Student: A tryptophan on a strand stands out at this site, with a glutamate nearby. The target is a bacterial DUF4143 domain-containing protein, possibly just one domain of it.

Target sequence: MVPLWFWRTVQGTEVDLLVEHGGRLIAIETKFTENPDHSALKGIKALKRFYGEALFEKGYIACRTQSPFPLDKDVEALPVSHIDQYLE

Starting nanobody: QVKLEESGGGLVQAGGSLRLSCAASGRTDSINLMGWFRQTPGKERELVAAISTRSGSTHYADSVKGRFTISRDNAKSTVYLQMNSLKPEDTAVYYCAALDLGLGAIYWGPGTQVTVSS

In silico complex, binder last:
Amino acid sequence: MVPLWFWRTVQGTEVDLLVEHGGRLIAIETKFTENPDHSALKGIKALKRFYGEALFEKGYIACRTQSPFPLDKDVEALPVSHIDQYLE
Amino acid sequence: QVKLEESGGGLVQAGGSLRLSCAASGRTDSINLMGWFRQTPGKERELVAAISTRSGSTHYADSVKGRFTISRDNAKSTVYLQMNSLKPEDTAVYYCAALDLGLGAIYWGPGTQVTVSS
């Protein structure tokens, strides 16, 4: 089982789930939309600024999409059902 | 509060070896990751190596893979960086870092200079 964390700045920017993997960080955000846009990256961008991009491995936006799609070079939108693999 | 102190830096000939140590003190039991970053003047600080305090899994920058080895004391207070086959481009200030993901905190040491002469 991998460790799970909740992450939030003082301004309320947050990442719902943060996982350590192989000495780097995977971030998972949940958005209640079928088609997240670049504004959905706010939490992940804040995380990268705080810990440094060198420690960041990958981000996932868990949303109501039916199939995965890239949202940024290191961030992918996924159906919520695909997130299970990072909770075990 | 976590405090980090590096040691083991210095001057070494190209092809030589150094071993850096980072001693952590304070509330260290919540630290998830420890690692080494390095910085040369005028450049951004870059990740060199990291180790999970939970699993012992490691990560290395491509530029040091095969030459550097990160390890951790079983007592969980000290992290080491064994640097072999050193090159002049490894010259930098090396910083120890510790991440507490639960608190959203990153702690830095004051840094130790490594200079590799040709």

Numbering runs sequentially along each chain. How do they meet?

Tutor: Every structure and outcome here is calculated, with nothing measured. The nanobody's CDR3 lies against target Trp5, Leu18 and Leu25 on strands, and Tyr51 and Leu55 on a helix. CDR1 and CDR2 face target Glu20 and the Gly22–Gly23 loop. Each step makes substitutions in the nanobody and is compared with the reference, the best design so far.

Student: What does Leu101Asn/Gly102Ser do in CDR3?

Tutor: Predicted affinity is far lower. Leu101 rests against target Trp5, Leu18, Leu25 and Tyr51, while Gly102 only grazes Trp5. The variant has no reliable pose, perhaps because a polar amide suits that greasy patch poorly.

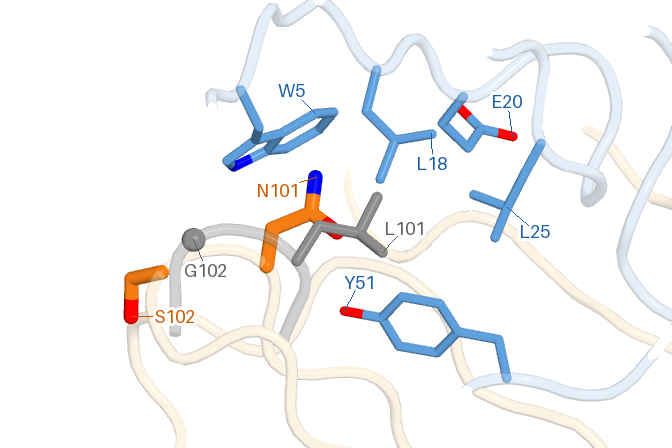
Leu101Asn/Gly102Ser overlaid on the earlier pose near Trp5 and Tyr51, with old side chains gray, new ones orange and target residues blue. Each close-up shows one of several predicted models, with close polar atoms joined by dashes; only those that persist from model to model count as bonds in the text.

Student: And Leu33Ile/Ser52Met, in CDR1 and CDR2?

Tutor: That is a much poorer predicted binder, with no dependable placement. In the reference, Leu33 touches target Glu20 and Gly23, and Ser52 hydrogen-bonds to Glu20. Methionine lacks the hydroxyl for that bond, a plausible cause.

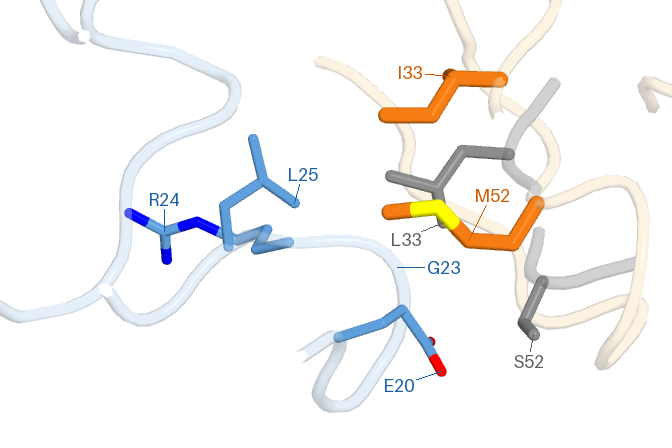
Leu33Ile/Ser52Met with target Glu20 and Gly23.

Student: What about Leu33Tyr/Leu99Pro?

Tutor: It is far less likely to bind, by the model. Leu99 normally covers target Tyr51 and Leu55, but here the pose is uncertain. Proline might distort CDR3, or tyrosine might crowd the target loop.

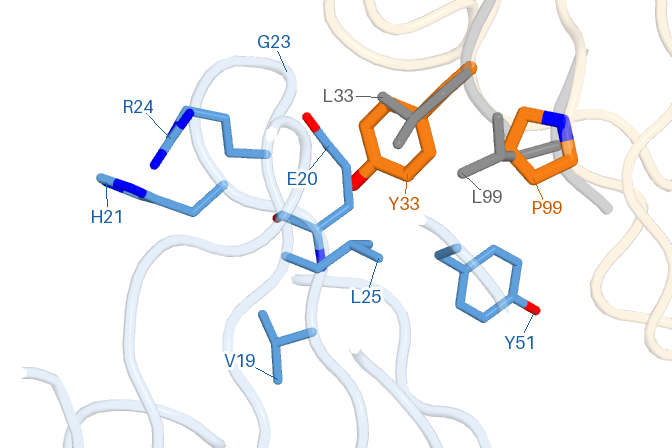
Leu33Tyr/Leu99Pro overlaid on the earlier pose, near target Gly23 and Tyr51.

Student: How does Ser55Asn/Leu99Ile fare?

Tutor: Predicted affinity is higher, so this becomes the reference. Position 55, in CDR2, has no lasting contact before or after. Ile99 keeps target Tyr51 but leaves Leu55, so the contacts don't explain the gain.

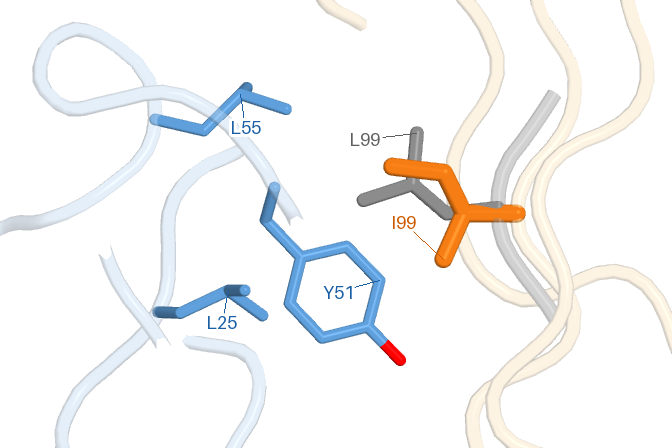
Leu99Ile with target Tyr51 and Leu55.

Student: From there, Leu33Ile/Asn55Asp?

Tutor: The pair is computed to be favorable, and both are carried forward. Ile33 keeps target Glu20 and Gly23 but gives up Leu25, which Leu33 reaches in the preceding design. Asp55 puts a negative charge near Glu20, normally a liability. Neither observation accounts for the improvement.

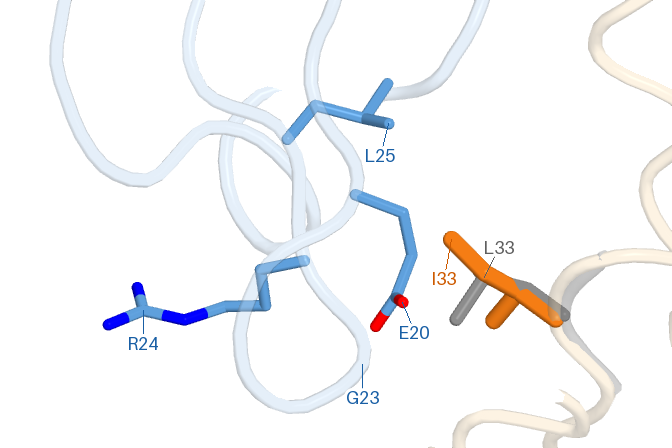
Leu33Ile with target Glu20, Gly23 and Leu25.

Student: And Ile33Leu/Ile99Thr?

Tutor: This is predicted to be very harmful. Leu33 regains target Leu25, and Thr99 still touches Tyr51. Threonine may offer that ring too little hydrophobic surface, though the reversal at 33 could also contribute.

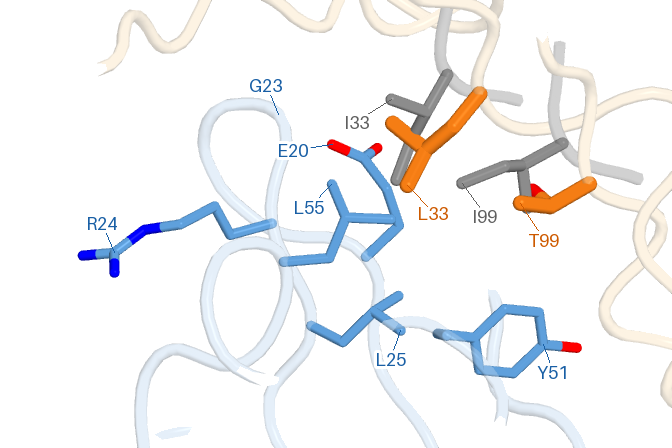
Ile33Leu/Ile99Thr with target Leu25 and Tyr51.

Student: What comes of Ile99Val/Leu101Val?

Tutor: Predicted affinity is lower. Val99 stays on target Tyr51. Val101 keeps Trp5 and Leu25, adds Leu18, and trades packing on Tyr51 for a hydrogen bond from its own backbone. Elsewhere, nanobody Leu47 and Ile106 lose target Leu55 and Phe50, despite new contacts at Leu25 and Val2. Shorter side chains may support the helix side less well.

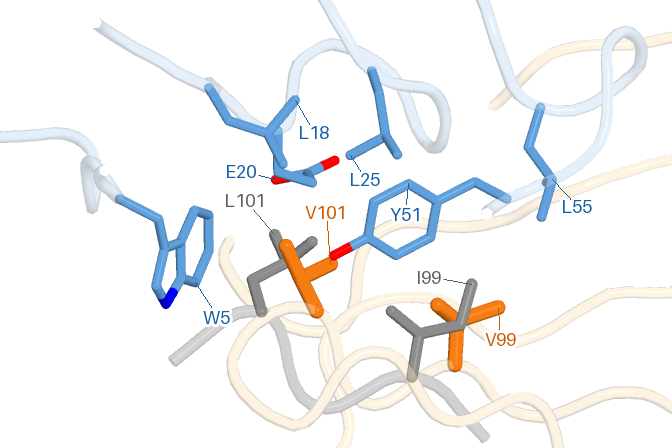
Ile99Val/Leu101Val with target Trp5, Leu18 and Tyr51.

Student: And Ile99Leu/Leu101Val?

Tutor: That is computed to be strongly unfavorable. Val101 makes the same contacts as in the last step, and Leu99 still meets target Tyr51. The two variants differ only at 99, so valine outdoes leucine there in this setting. Branching near the backbone, which isoleucine shares, may suit the position.

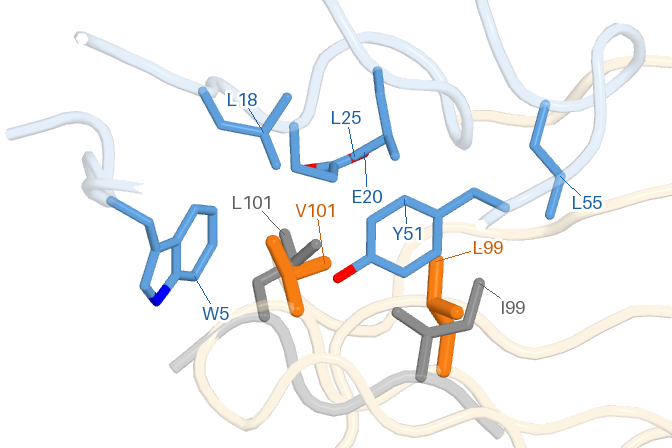
Ile99Leu/Leu101Val with target Leu25 and Tyr51.

Student: What happens with Ser52Leu/Thr58Ile in CDR2?

Tutor: The model makes binding far less likely and settles on no pose. Thr58 only brushes target Gly22, so I suspect Leu52, which cannot replace serine's hydrogen bond to Glu20.

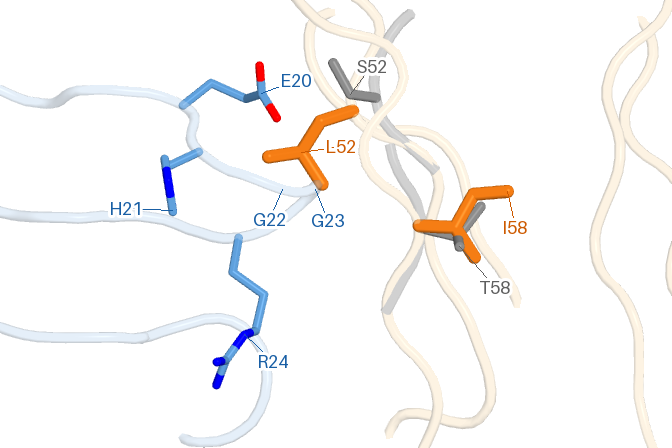
Ser52Leu/Thr58Ile overlaid on the earlier pose, near target Glu20 and Gly22.

Student: How about Arg54Asn/Leu101His?

Tutor: It is a far poorer predicted binder, without a trustworthy pose. In the reference, CDR2's Arg54 lies against target Pro3, forms a salt bridge with Glu20 and hydrogen-bonds to its backbone. Asparagine removes the charge, while histidine brings polarity to the Trp5 patch. Either could be costly.

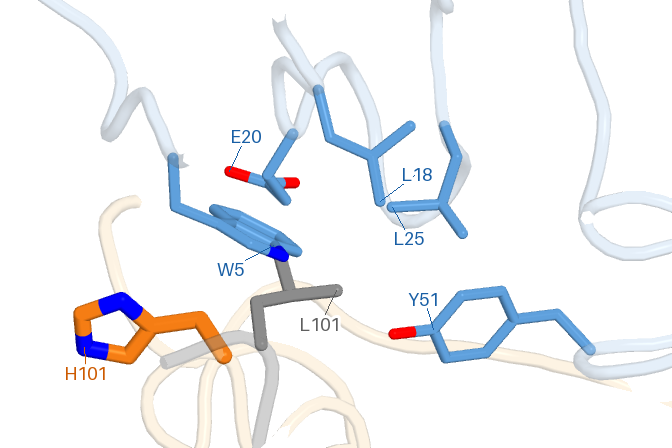
Leu101His with target Trp5, Leu25 and Tyr51.

Student: And Ser57Asp/Ile99Thr?

Tutor: Predicted affinity is much lower, and the placement is unresolved. CDR2's Ser57 sits against target Gly22, where a carboxylate may be hard to accommodate. Thr99 again weakens the hydrophobic character of Tyr51's partner, so the cause is ambiguous.

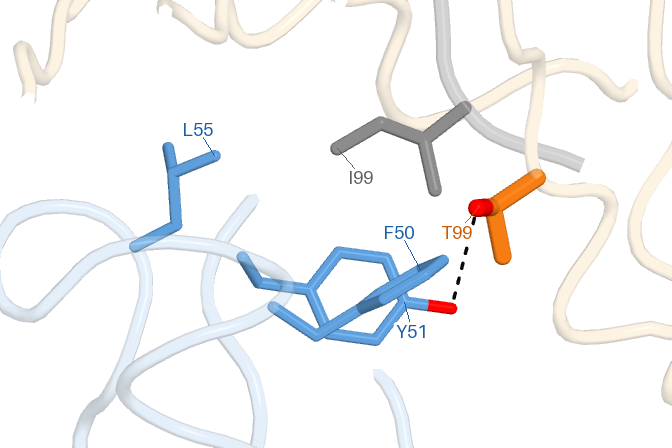
Ile99Thr with target Phe50, Tyr51 and Leu55.

Student: What does Ile33Val/His59Lys give?

Tutor: The pair is predicted to be very harmful, leaving no clear pose. Valine offers target Glu20 and Gly23 less surface than isoleucine. CDR2's His59 leans on target Arg24, which might repel a lysine.

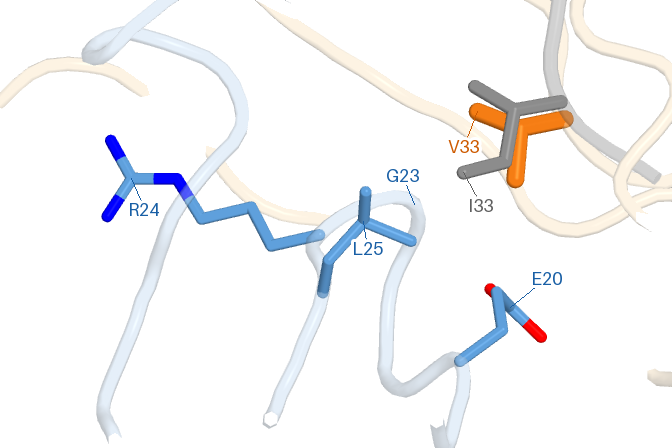
Ile33Val with target Glu20, Gly23 and Arg24.

Student: And His59Tyr/Leu101Ile?

Tutor: This one is less likely to bind, by the model. Tyr59 retains target Arg24. Ile101 keeps Trp5 and Leu25 and adds Leu18 and Glu20, but loses Tyr51, while framework Leu47 loses target Leu55. Leucine's shape may bridge strand and helix better.

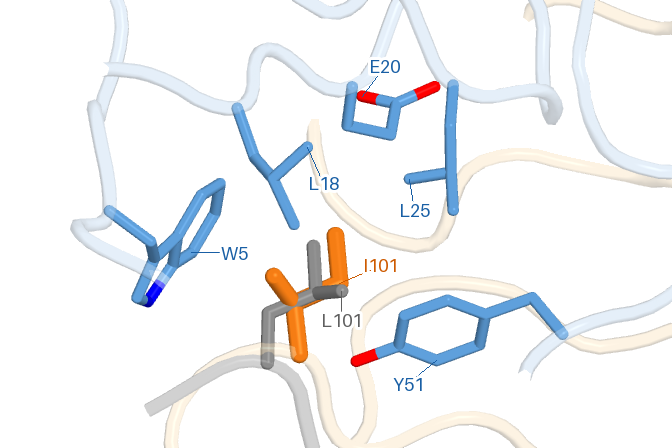
Leu101Ile with target Trp5, Glu20 and Tyr51.

Student: What about Ser52Asn/Leu103Arg?

Tutor: It is computed to be highly unfavorable, and no convincing pose emerges. CDR3's Leu103 has no steady target contact to lose. Asparagine can donate hydrogen bonds, but may be too large to meet target Glu20 as serine does. The new arginine could matter too.

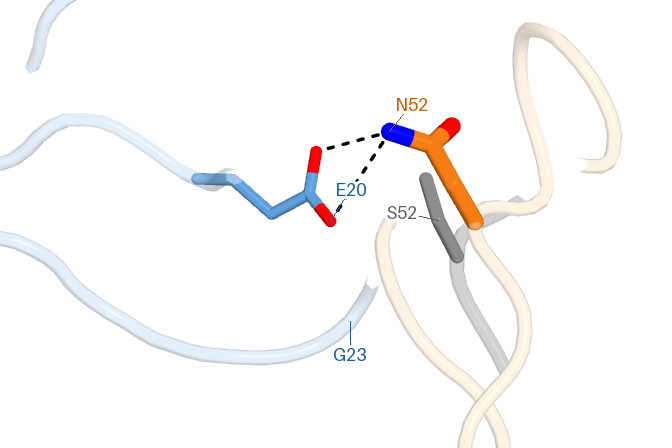
Ser52Asn with target Glu20 and Gly23.

Student: How does Gly104Tyr/Ala105Thr do in CDR3?

Tutor: The result is a poorer predicted binder. Gly104 skims target Phe50 and Tyr51, whereas Tyr104 lies against Phe6 and Trp7 and hydrogen-bonds to the Phe6 backbone. Position 105 stays at the fringe of Tyr51. The added contacts don't explain a loss, though the loop may need glycine's flexibility.

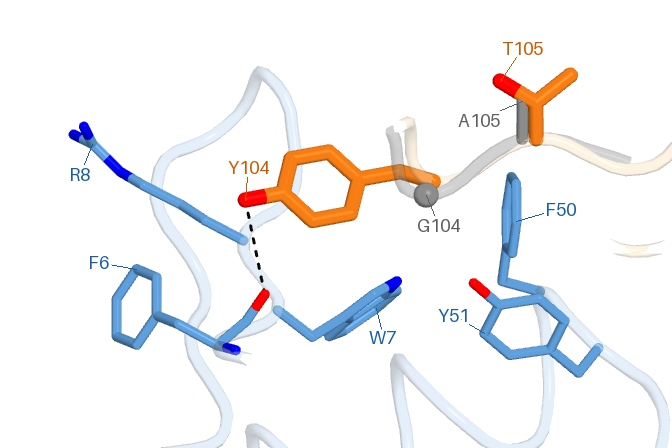
Gly104Tyr/Ala105Thr with target Phe6, Trp7 and Tyr51.

Student: And Asn32Ile/Ser57Leu?

Tutor: Binding is far less likely, by the model, with the pose in doubt. CDR1's Asn32 touches target Trp5, and Ser57 touches Gly22. Both become bulkier and hydrophobic, which these spots may not tolerate.

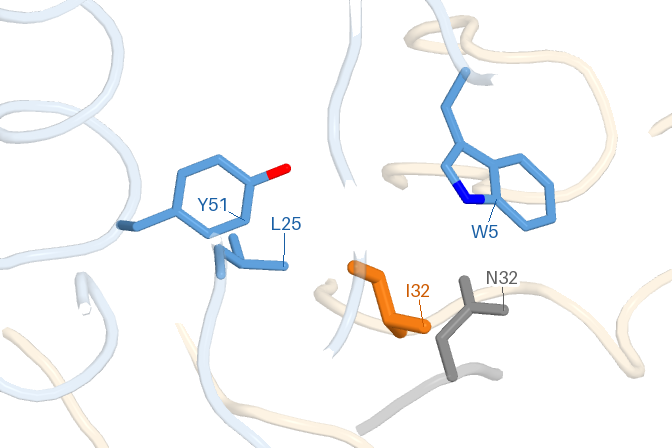
Asn32Ile with target Trp5, Leu25 and Tyr51.

Student: What follows from Ala50Ser/Ile51Thr in CDR2?

Tutor: This is a better predicted binder and becomes the reference. Ala50 only grazes target Gly23 and Leu55, whereas Ser50 hydrogen-bonds to the Gly23 backbone, which is accessible because glycine has no side chain. Position 51 stays marginal, and Ile33 gains target Leu25. The new bond probably helps, though it isn't tested alone.

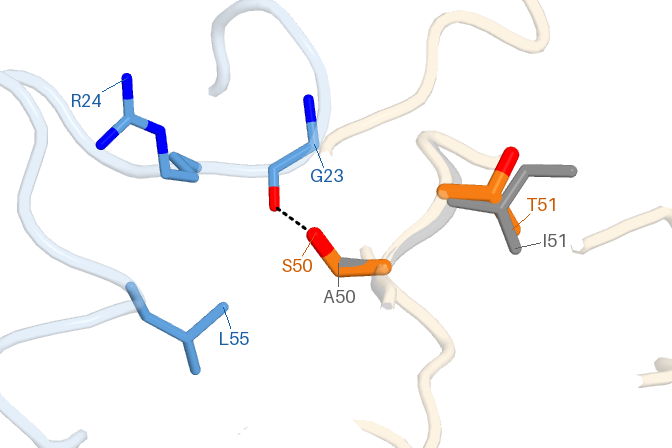
Ala50Ser/Ile51Thr with target Gly23 and Leu55.

Student: Then Thr51Ser/Ser52Thr?

Tutor: Predicted affinity is lower. Position 51 still hardly meets the target. Thr52 rests against target Glu20 but hydrogen-bonds to the Gly23 backbone instead. Nanobody Asn32 picks up a bond to Glu20 and Asp55 moves away from it, while Ser57 loses target Gly22. The extra methyl may shift CDR2 unhelpfully.

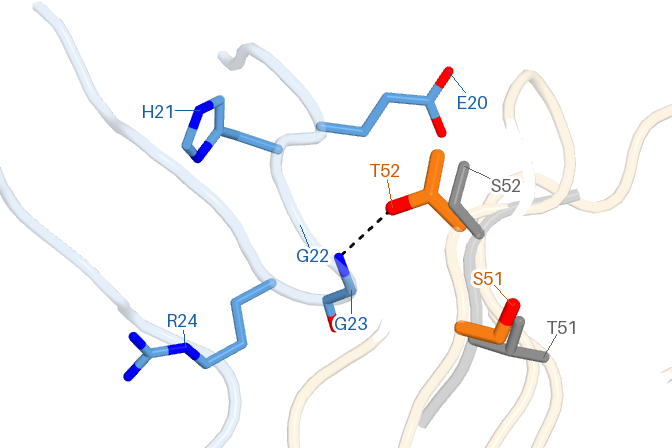
Thr51Ser/Ser52Thr with target Glu20, Gly22 and Gly23.

Student: And Ser52Val/Leu101Pro?

Tutor: The combination is predicted to be severely harmful, and yields no credible pose. Valine cannot make serine's bond to target Glu20, and proline probably cannot span Trp5, Leu25 and Tyr51 as leucine does.

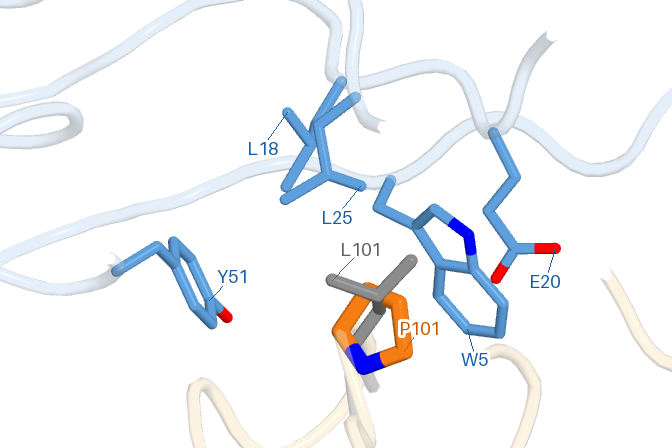
Leu101Pro with target Trp5, Leu25 and Tyr51.

Student: Which design is best overall?

Tutor: The one carrying Leu33Ile/Ala50Ser/Ile51Thr/Ser55Asp/Leu99Ile. Its predicted affinity is far higher than the starting nanobody's, though confidence in its interface is only moderate.

Final sequence: QVKLEESGGGLVQAGGSLRLSCAASGRTDSINIMGWFRQTPGKERELVASTSTRDGSTHYADSVKGRFTISRDNAKSTVYLQMNSLKPEDTAVYYCAAIDLGLGAIYWGPGTQVTVSS

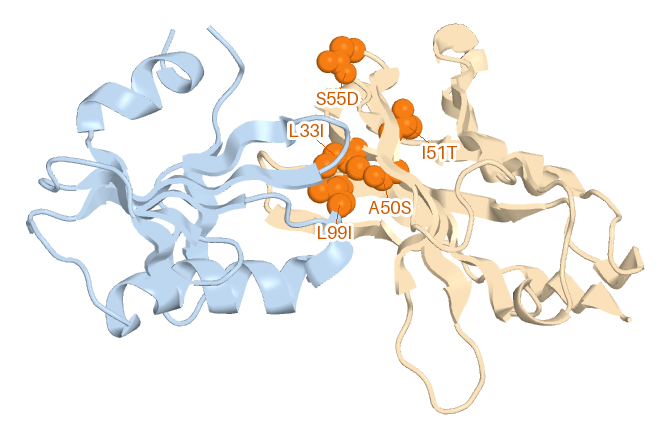
The final complex, with the target pale blue, the nanobody pale orange and side chains that differ from the start as orange spheres.

Student: So what does this target want from a binder?

Tutor: The predictions favor hydrophobic side chains on one side: Leu101 across target Trp5, Leu25 and Tyr51, and Ile99 on Tyr51. Nanobody Ile106 adds packing on target Phe50 and Tyr51, and framework Phe37 and Leu47 cover Leu55. On the other side, they favor Ile33 against the target loop, small hydroxyls at 50 and 52 for the Gly23 backbone and Glu20, and Arg54 to pair with Glu20.

They disfavor anything larger than serine at 52, polar residues or proline at 99 and 101, and bulk or charge at 57. Even valine or isoleucine at 101 appears only in poorer predicted binders. Since every step pairs two substitutions, these preferences are inferences, and extra contacts alone do not assure higher predicted affinity.